The target is a bacterial cupin type-2 domain-containing protein.

Target sequence: MATAELVRWDTVPLETVNPMMQRRIITGELMTLARIWFKDGFLVPRHSHHNEQITQVVAGVMRFSFGADGADVRDVGPGEVVVIPANLPHEALCIGDVEEIDMWAPRRDDWLNKSDTYLRG

Starting nanobody, numbered sequentially along the chain: EVQLLESGGGEVQPGGSLRLSCAASGFTYRVLFESWYRQAPGKQREWVSTIAILDRTNYAESVKGRFTISRDNAKNTLYLQMSSLRAEDTAVYYCARFILVPGSSDGYYGKQVWGQGTLVTVKP

Computed backbone of the complex, before any changes:
């Protein structure tokens, strides 16, 4: 029988993915929720995934470039939220140090298996 | 295959200055950011500074205001200008480059490439 699970963020391990990116990840059965911190100037390389993504920027600005040609550019700042459809290619440049909260459905199995090679060295 | 070679290390008095260089040779893929790290005897390697897209720079708190990272893309060389050196800055300094390598299909993977290190000794 499934039960509710209460989690405090400060008990969730802080992972340094690369020198410019840290995250804390909570993975449910269907969804992933993360808090992510980026250093100024980090470029999240162009990629896509089958997961729908919702990103809330808490601090700093994420300059997203969407689509196959990257022509749809949106700056997402504090208090703003972007919904990224499944399989939409995207790239994001961090302008200032960025804190964001992200969620995906279905869950990010590549992050569970540490197969997110576009971020890891 | 890219190779990184640091130079410019040596002995210096407290308060002195040194400039480290990191020359890259060989083929390199897209570079996302370049960094300096250091490792003092008996300690873990620690991050010092990074230069990223649009020459955005970031520094560890312990070196902010004293160290300046820069690069010369024409010479494919990364620099670390160190000033106001202290005994706690004694370490082997490593440059590193984070690159995107094409995968077997449409994907990419990130790779951290390391230099061999150069010793900086700040006299007591």
């Amino acid at each position: 029988m499934a039960t509710a699970e209460l989690v405090r963020w400060d008990t969730v391990p802080l992972e340094t993915v690369n020198p410019m990116m840290q995250r804390r990840i909570i993975t449910g059965e269907l969804m992933t929720l993360a808090r992510i911190w980026f250093k100024d100037g980090f470029l999240v390389p162009r990629h896509s995934h089958h997961n729908e993504q919702i990103t809330q920027v808490v601090a700093g600005v994420m300059r997203f470039s969407f689509g196959a040609d990257g022509a749809d550019v949106r700056d997402v700042g504090p208090g703003e939220v972007v919904v990224i459809p499944a399989n939409l290619p995207h790239e994001a440049l961090c302008i200032g140090d960025v804190e964001e909260i992200d969620m995906w459905a279905p869950r990010r199995d590549d992050w569970l298996n540490k197969s997110d090679t576009y971020l890891r060295g | 295959e890219v190779q990184l070679l640091e130079s410019g290390g040596g002995e210096v008095q407290p308060g002195g200055s040194l400039r480290l260089s990191c020359a890259a040779s060989g083929f390199t893929y897209r570079v996302l950011f370049e960094s300096w790290y250091r490792q003092a005897p008996g300690k873990q390697r620690e991050w010092v500074s990074t230069i990223a897209i649009l020459d955005r720079t970031n520094y560890a708190e312990s070196v902010k205001g004293r160290f300046t990272i820069s690069r010369d893309n024409a010479k494919n060389t990364l620099y670390l200008q160190m000033s106001s050196l202290r005994a706690e800055d004694t370490a082997v300094y490593y440059c590193a480059r984070f690159i995107l390598v094409p995968g077997s299909s449409d994907g990419y993977y990130g790779k951290q490439v390391w230099g061999q290190g150069t010793l900086v000794t700040v006299k007591p």

All structures and binding effects described here are computed predictions, not measurements.

## Mutant 1

Judge the nanobody carrying p.Leu100Phe + p.Tyr109Leu: does predicted binding drop?

No, it holds steady. In the binder's CDR3, Phe100 rests against target Pro45 as leucine did. Leu109 only grazes target Thr117 and Tyr118, where tyrosine packed against Thr117, and binder Gly110 loses a backbone hydrogen bond to target Arg120. The starting design remains the current lead.

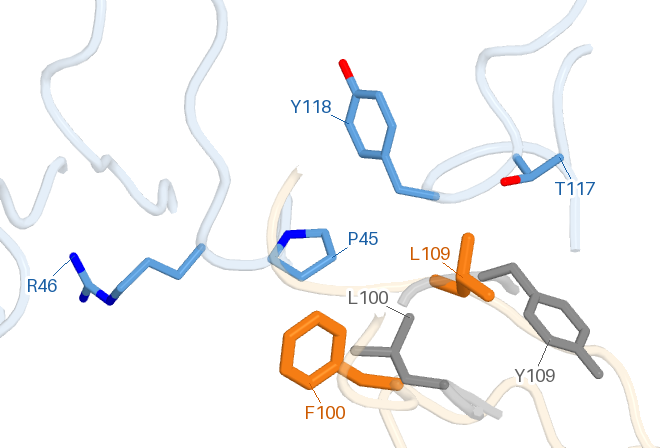
p.Leu100Phe + p.Tyr109Leu, with old side chains gray, new ones orange, and target Pro45, Arg46, Thr117 and Tyr118 blue. These views use one predicted model apiece and draw its polar contacts as dashes; some don't hold up in repeat predictions, and the text doesn't count them.

## Mutant 2

What would you expect from applying p.Asn58Met to the binder?

Expect much weaker binding, probably. Asn58 in CDR2 lies against target Lys39 and hydrogen-bonds to the backbone of target Asp40; with methionine, no reliable complex is predicted. Methionine's side chain cannot donate a hydrogen bond, which plausibly explains the loss. The replacement is discarded.

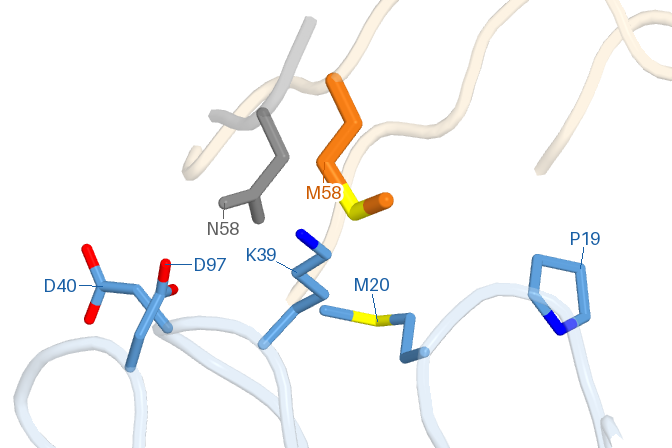
p.Asn58Met beside target Met20, Lys39 and Asp40.

## Mutant 3

How does p.Arg30Trp change predicted affinity?

It lowers it, so arginine stays. Arg30 in CDR1 brushes target Leu43 and Glu91, whereas tryptophan finds no lasting contact, and binder Phe98 loses touch with target Gly121. A flexible, positive side chain may suit the neighborhood of acidic Glu91 better than a bulky, neutral ring.

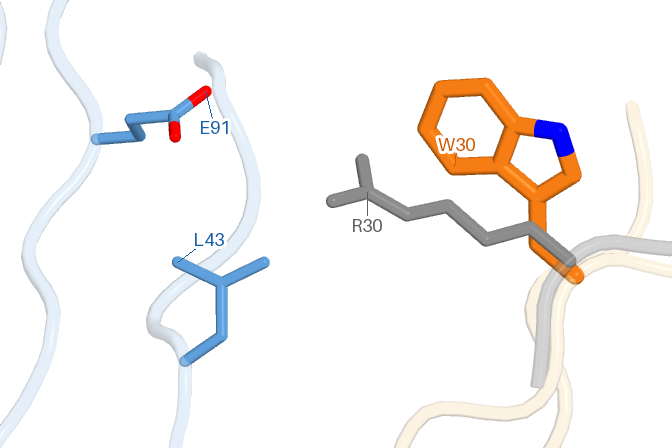
p.Arg30Trp with target Leu43 and Glu91.

## Mutant 4

Consider p.Thr50Phe + p.Arg56Thr + p.Phe98Thr: does modelled binding drop?

Yes, sharply. In the current lead, binder Thr50 touches target Met20, binder Arg56 forms a salt bridge with target Asp40, and binder Phe98 meets target Asn18, Arg120 and Gly121. The mutant cannot be placed confidently and is set aside. Crowding, lost charge and lost aromatic packing could each contribute.

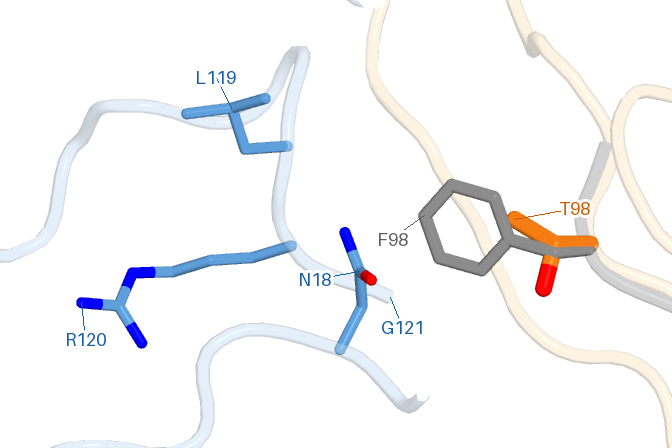
p.Phe98Thr, laid onto the current lead's pose, near target Asn18, Arg120 and Gly121.

## Mutant 5

What would you expect from p.Thr50Met alone?

Expect weaker binding. Met50 in CDR2 keeps threonine's contact with target Met20 and also reaches target Pro19 and Lys39, so lost contacts do not explain the result. The site may simply prefer a small side chain, and Thr50 is retained.

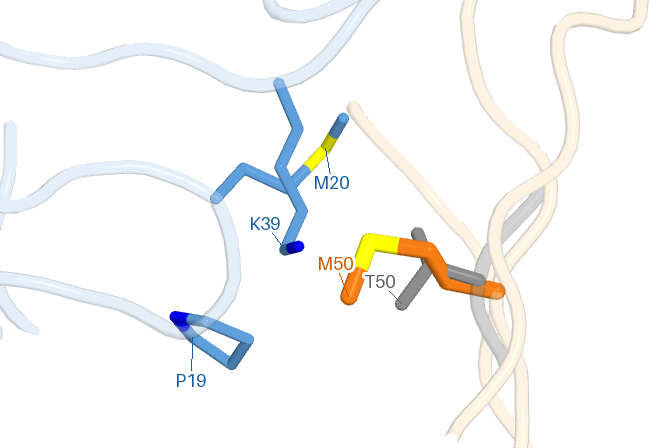
p.Thr50Met among target Pro19, Met20 and Lys39.

## Mutant 6

How does p.Ile53Val change computed affinity?

It leaves it about the same. Valine preserves the binder's packing against target Leu93, and its backbone gains a hydrogen bond to that of target Gly41. Either branched, nonpolar residue seems adequate beside these strand residues. The current lead keeps Ile53.

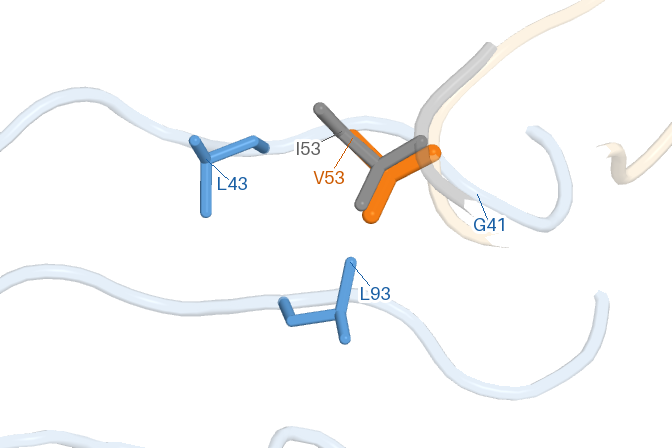
p.Ile53Val beside target Gly41, Leu43 and Leu93.

## Mutant 7

Judge p.Ile53His + p.Arg56Asn + p.Tyr109Met: does predicted binding fall?

Yes, steeply, and the current lead stands. No dependable binding geometry emerges. Histidine brings polarity where the binder met hydrophobic target Leu93, asparagine lacks the charge that paired with target Asp40, and methionine replaces the ring against target Thr117. Their individual effects cannot be separated.

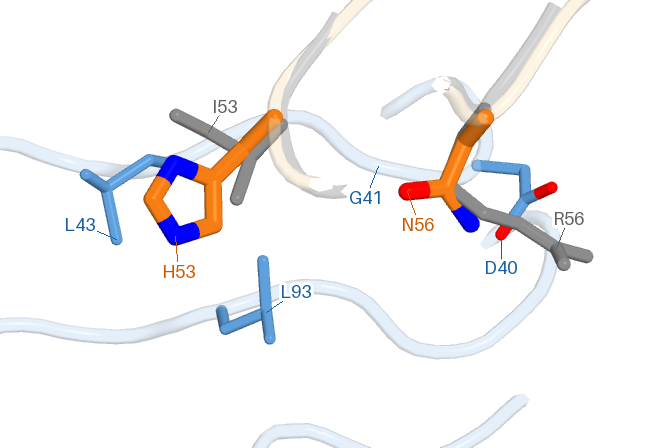
p.Ile53His + p.Arg56Asn with target Asp40, Gly41, Leu43 and Leu93.

## Mutant 8

What would you expect if the binder carried p.Arg30Phe + p.Phe33Leu + p.Ile53Val?

Expect far weaker binding. The mutant has no convincing fit and is dropped. Since Val53 is tolerated alone, suspicion falls on CDR1: position 33 loses the ring that covers target Pro19, Met20 and Phe42, and position 30 loses its charge near target Glu91.

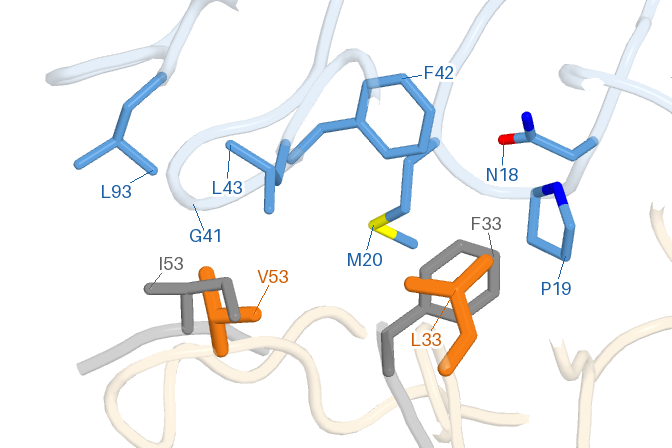
p.Phe33Leu + p.Ile53Val near target Pro19, Met20, Phe42 and Leu93.

## Mutant 9

How does p.Arg30Leu + p.Phe98Asp + p.Gly110Ser change predicted affinity?

It lowers it greatly, and none is kept. In the current lead, binder Phe98 lies against the target's C-terminal residues, while binder Gly110 makes backbone hydrogen bonds to target Thr117 and Arg120. Burying aspartate there could be costly, as could losing binder Arg30, but the mutant's placement is too uncertain to tell.

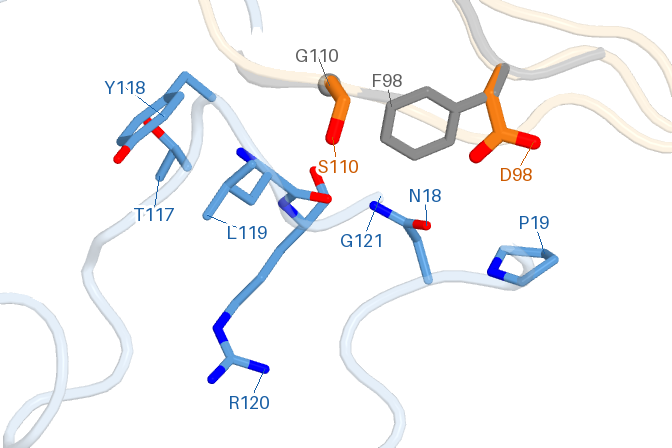
p.Phe98Asp + p.Gly110Ser, laid onto the current lead's pose, with target Asn18 and Thr117 through Gly121.

## Mutant 10

Consider p.Asn58His + p.Gln112Met: does modelled binding drop?

No, it climbs, and this mutant becomes the current lead. Binder His58 keeps the hydrogen bond to the target's Asp40 backbone while packing against Met20, Lys39 and Asp40. Binder Met112 makes no stable contact, where glutamine skimmed target Pro19 and Gly121.

Elsewhere, binder Trp47 and Ile53 gain contacts with target Pro19 and Gly41 respectively, and binder Gly110 loses its bond to target Arg120. Histidine, offering both a donor and a flat ring, is a plausible contributor, though neither replacement is tested alone.

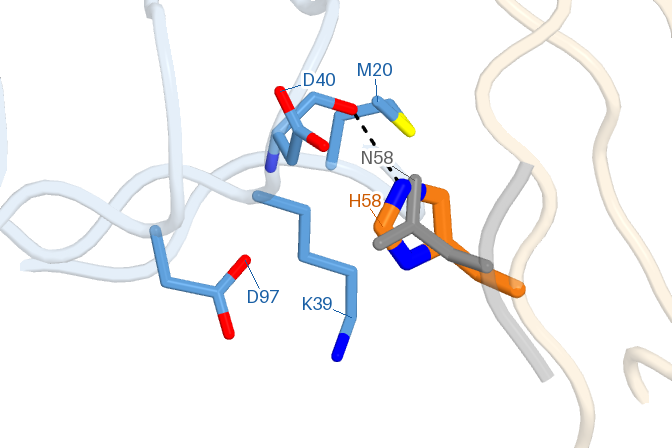
p.Asn58His beside target Met20, Lys39 and Asp40.

## Mutant 11

What would you expect from p.Arg30Leu + p.Arg56Tyr + p.Tyr108Arg?

Expect much weaker binding, so the current lead stays. Its Arg30 now forms a salt bridge with target Glu91, alongside that between its Arg56 and target Asp40. The mutant, which cannot be positioned reliably, removes both charges and adds an arginine where tyrosine grazed target Arg46 and Tyr118. Lost attraction and new repulsion may both matter.

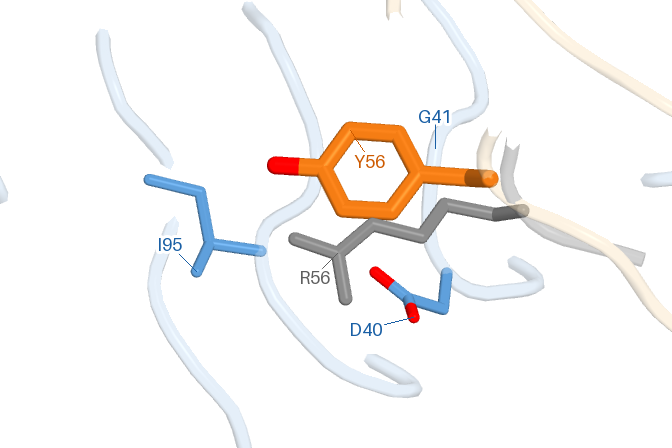
p.Arg56Tyr with target Asp40, Gly41 and Ile95.

## Mutant 12

How does p.Tyr108Pro change computed affinity?

It leaves it roughly unchanged. Binder Tyr108 only skims target Arg46 and Tyr118, and proline still brushes Tyr118, suggesting that the ring contributes little. The replacement is not carried forward.

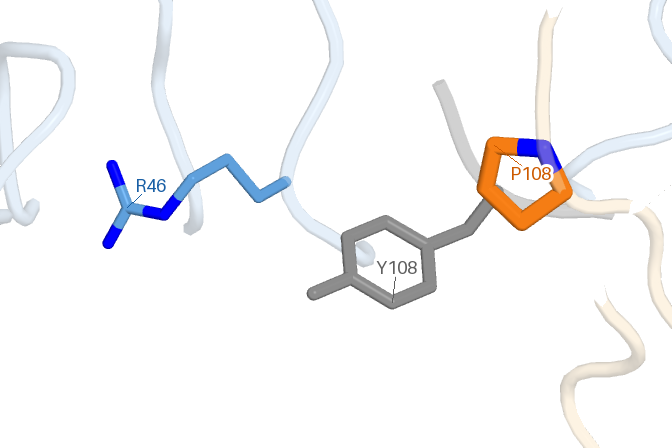
p.Tyr108Pro near target Arg46.

## Mutant 13

Judge p.Phe98Ser + p.Gly110Leu: does predicted binding drop?

No, it holds steady, and the current lead is unchanged. Binder Ser98 gives up packing against target Arg120 and Gly121, while binder Leu110 lightly touches target Asn18, Phe42 and Thr117 through Gly121. Other contacts shift, and the salt bridge to target Glu91 disappears. Leucine may compensate for the missing ring, or Phe98 may be dispensable.

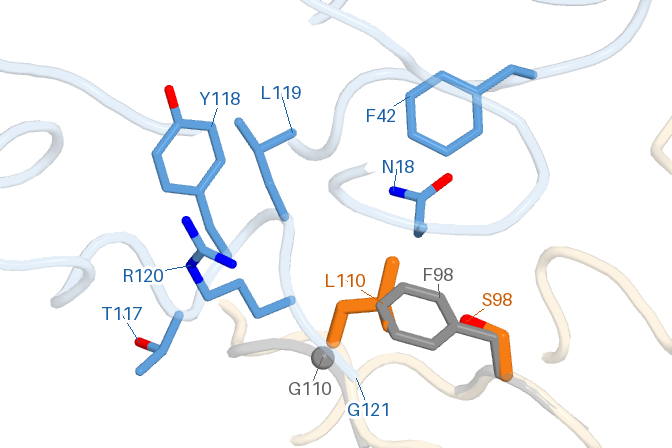
p.Phe98Ser + p.Gly110Leu with target Asn18, Phe42 and Thr117 through Gly121.

## Mutant 14

What would you expect from p.Gly110Val alone?

Expect stronger binding. Binder Gly110 holds target Thr117 and Gly121 through backbone hydrogen bonds. Valine keeps the first and adds packing against Tyr118, Leu119 and Arg120 in the target's C-terminal helix. It probably fills space that glycine leaves empty, outweighing losses such as binder Trp47's contact with target Pro19. This mutant becomes the current lead.

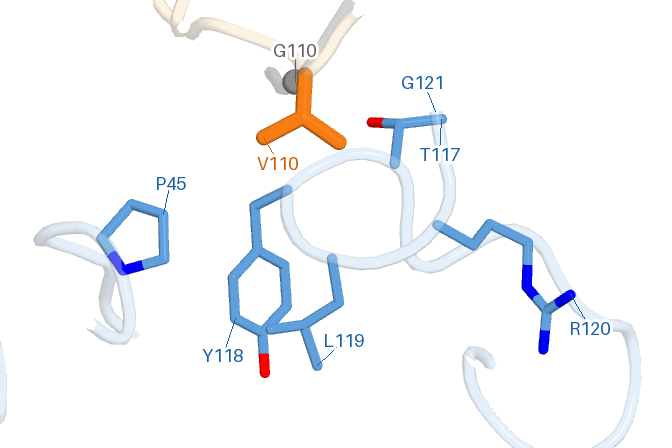
p.Gly110Val beside target Pro45 and Thr117 through Gly121.

## Mutant 15

How does p.Tyr109His change modelled affinity?

It makes little difference. Binder His109 rests against target Thr117 just as tyrosine does, so either ring seems to serve. The current lead retains Tyr109.

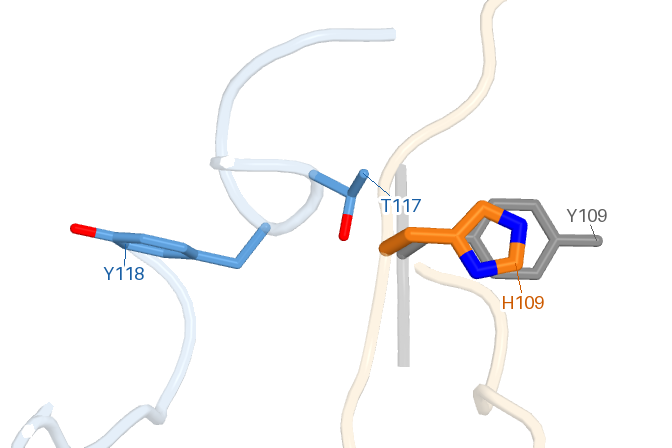
p.Tyr109His with target Thr117 and Tyr118.

## Mutant 16

Consider p.Phe33Val: does predicted binding drop?

Yes, it drops, so phenylalanine stays. Binder Phe33 spans target Pro19, Met20 and Phe42, whereas valine reaches only Met20, and binder Ala52 loses its own contact with that methionine. Valine is hydrophobic but apparently too small to cover this patch.

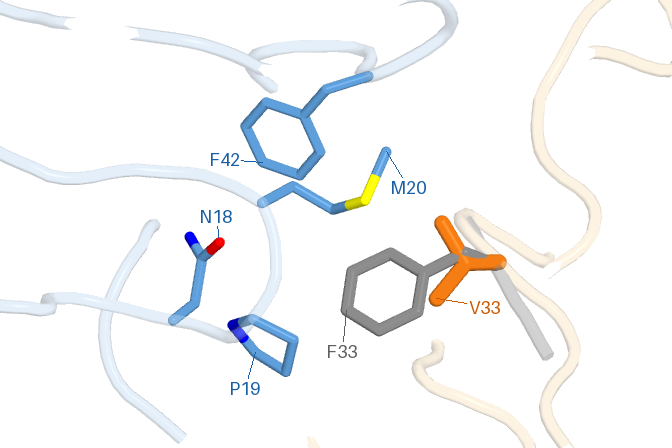
p.Phe33Val among target Asn18, Pro19, Met20 and Phe42.

## Mutant 17

What would you expect from p.Leu32Ile + p.Tyr109Glu + p.Met112Asn?

Expect stronger binding; all three are kept. Binder Ile32 reaches target Phe42, Leu43 and Pro45, where leucine met only Leu43. Binder Glu109 lets go of target Thr117, and binder Asn112 trades the current lead's packing against target Pro19 for light touches on Arg120 and Gly121.

Binder Phe33, Trp47 and His58 gain contacts, while Phe98 and Leu100 lose some and Val110 loses its backbone bond. Broader hydrophobic packing at position 32 could explain the gain, but no replacement is isolated.

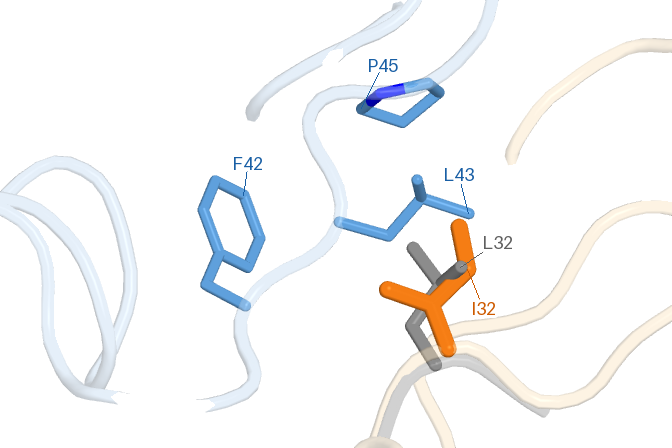
p.Leu32Ile beside target Phe42, Leu43 and Pro45.

## What the target wants

Mutant 17 is the best design overall, predicted to bind far better than the start and with a confidently modelled interface. It carries p.Leu32Ile + p.Asn58His + p.Tyr109Glu + p.Gly110Val + p.Gln112Asn.

Final sequence: EVQLLESGGGEVQPGGSLRLSCAASGFTYRVIFESWYRQAPGKQREWVSTIAILDRTHYAESVKGRFTISRDNAKNTLYLQMSSLRAEDTAVYYCARFILVPGSSDGYEVKNVWGQGTLVTVKP

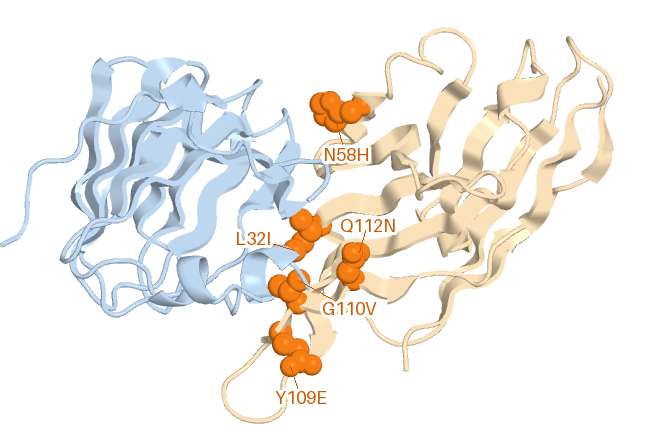
The final complex, with the target pale blue, the binder pale orange, and side chains that differ from the start as orange spheres.

The predictions favor hydrophobic coverage: an aromatic ring at binder position 33 over target Pro19, Met20 and Phe42, and branched nonpolar residues at 32 and 53 against target Leu43 and Leu93. They also favor valine at binder position 110, which in the final complex meets target Pro45, Tyr118 and Gly121.

Around this packing, they favor a hydrogen-bond donor such as histidine at binder position 58 for the target's Asp40 backbone. Arginines at binder positions 30 and 56 complement target Glu91 and Asp40, although Arg56 is only ever replaced in combination. Binder positions 100, 108 and 109 appear more forgiving.

The changes to avoid, on these predictions, are shrinking binder Phe33, enlarging Thr50, removing the donor at 58, and giving up either arginine's charge.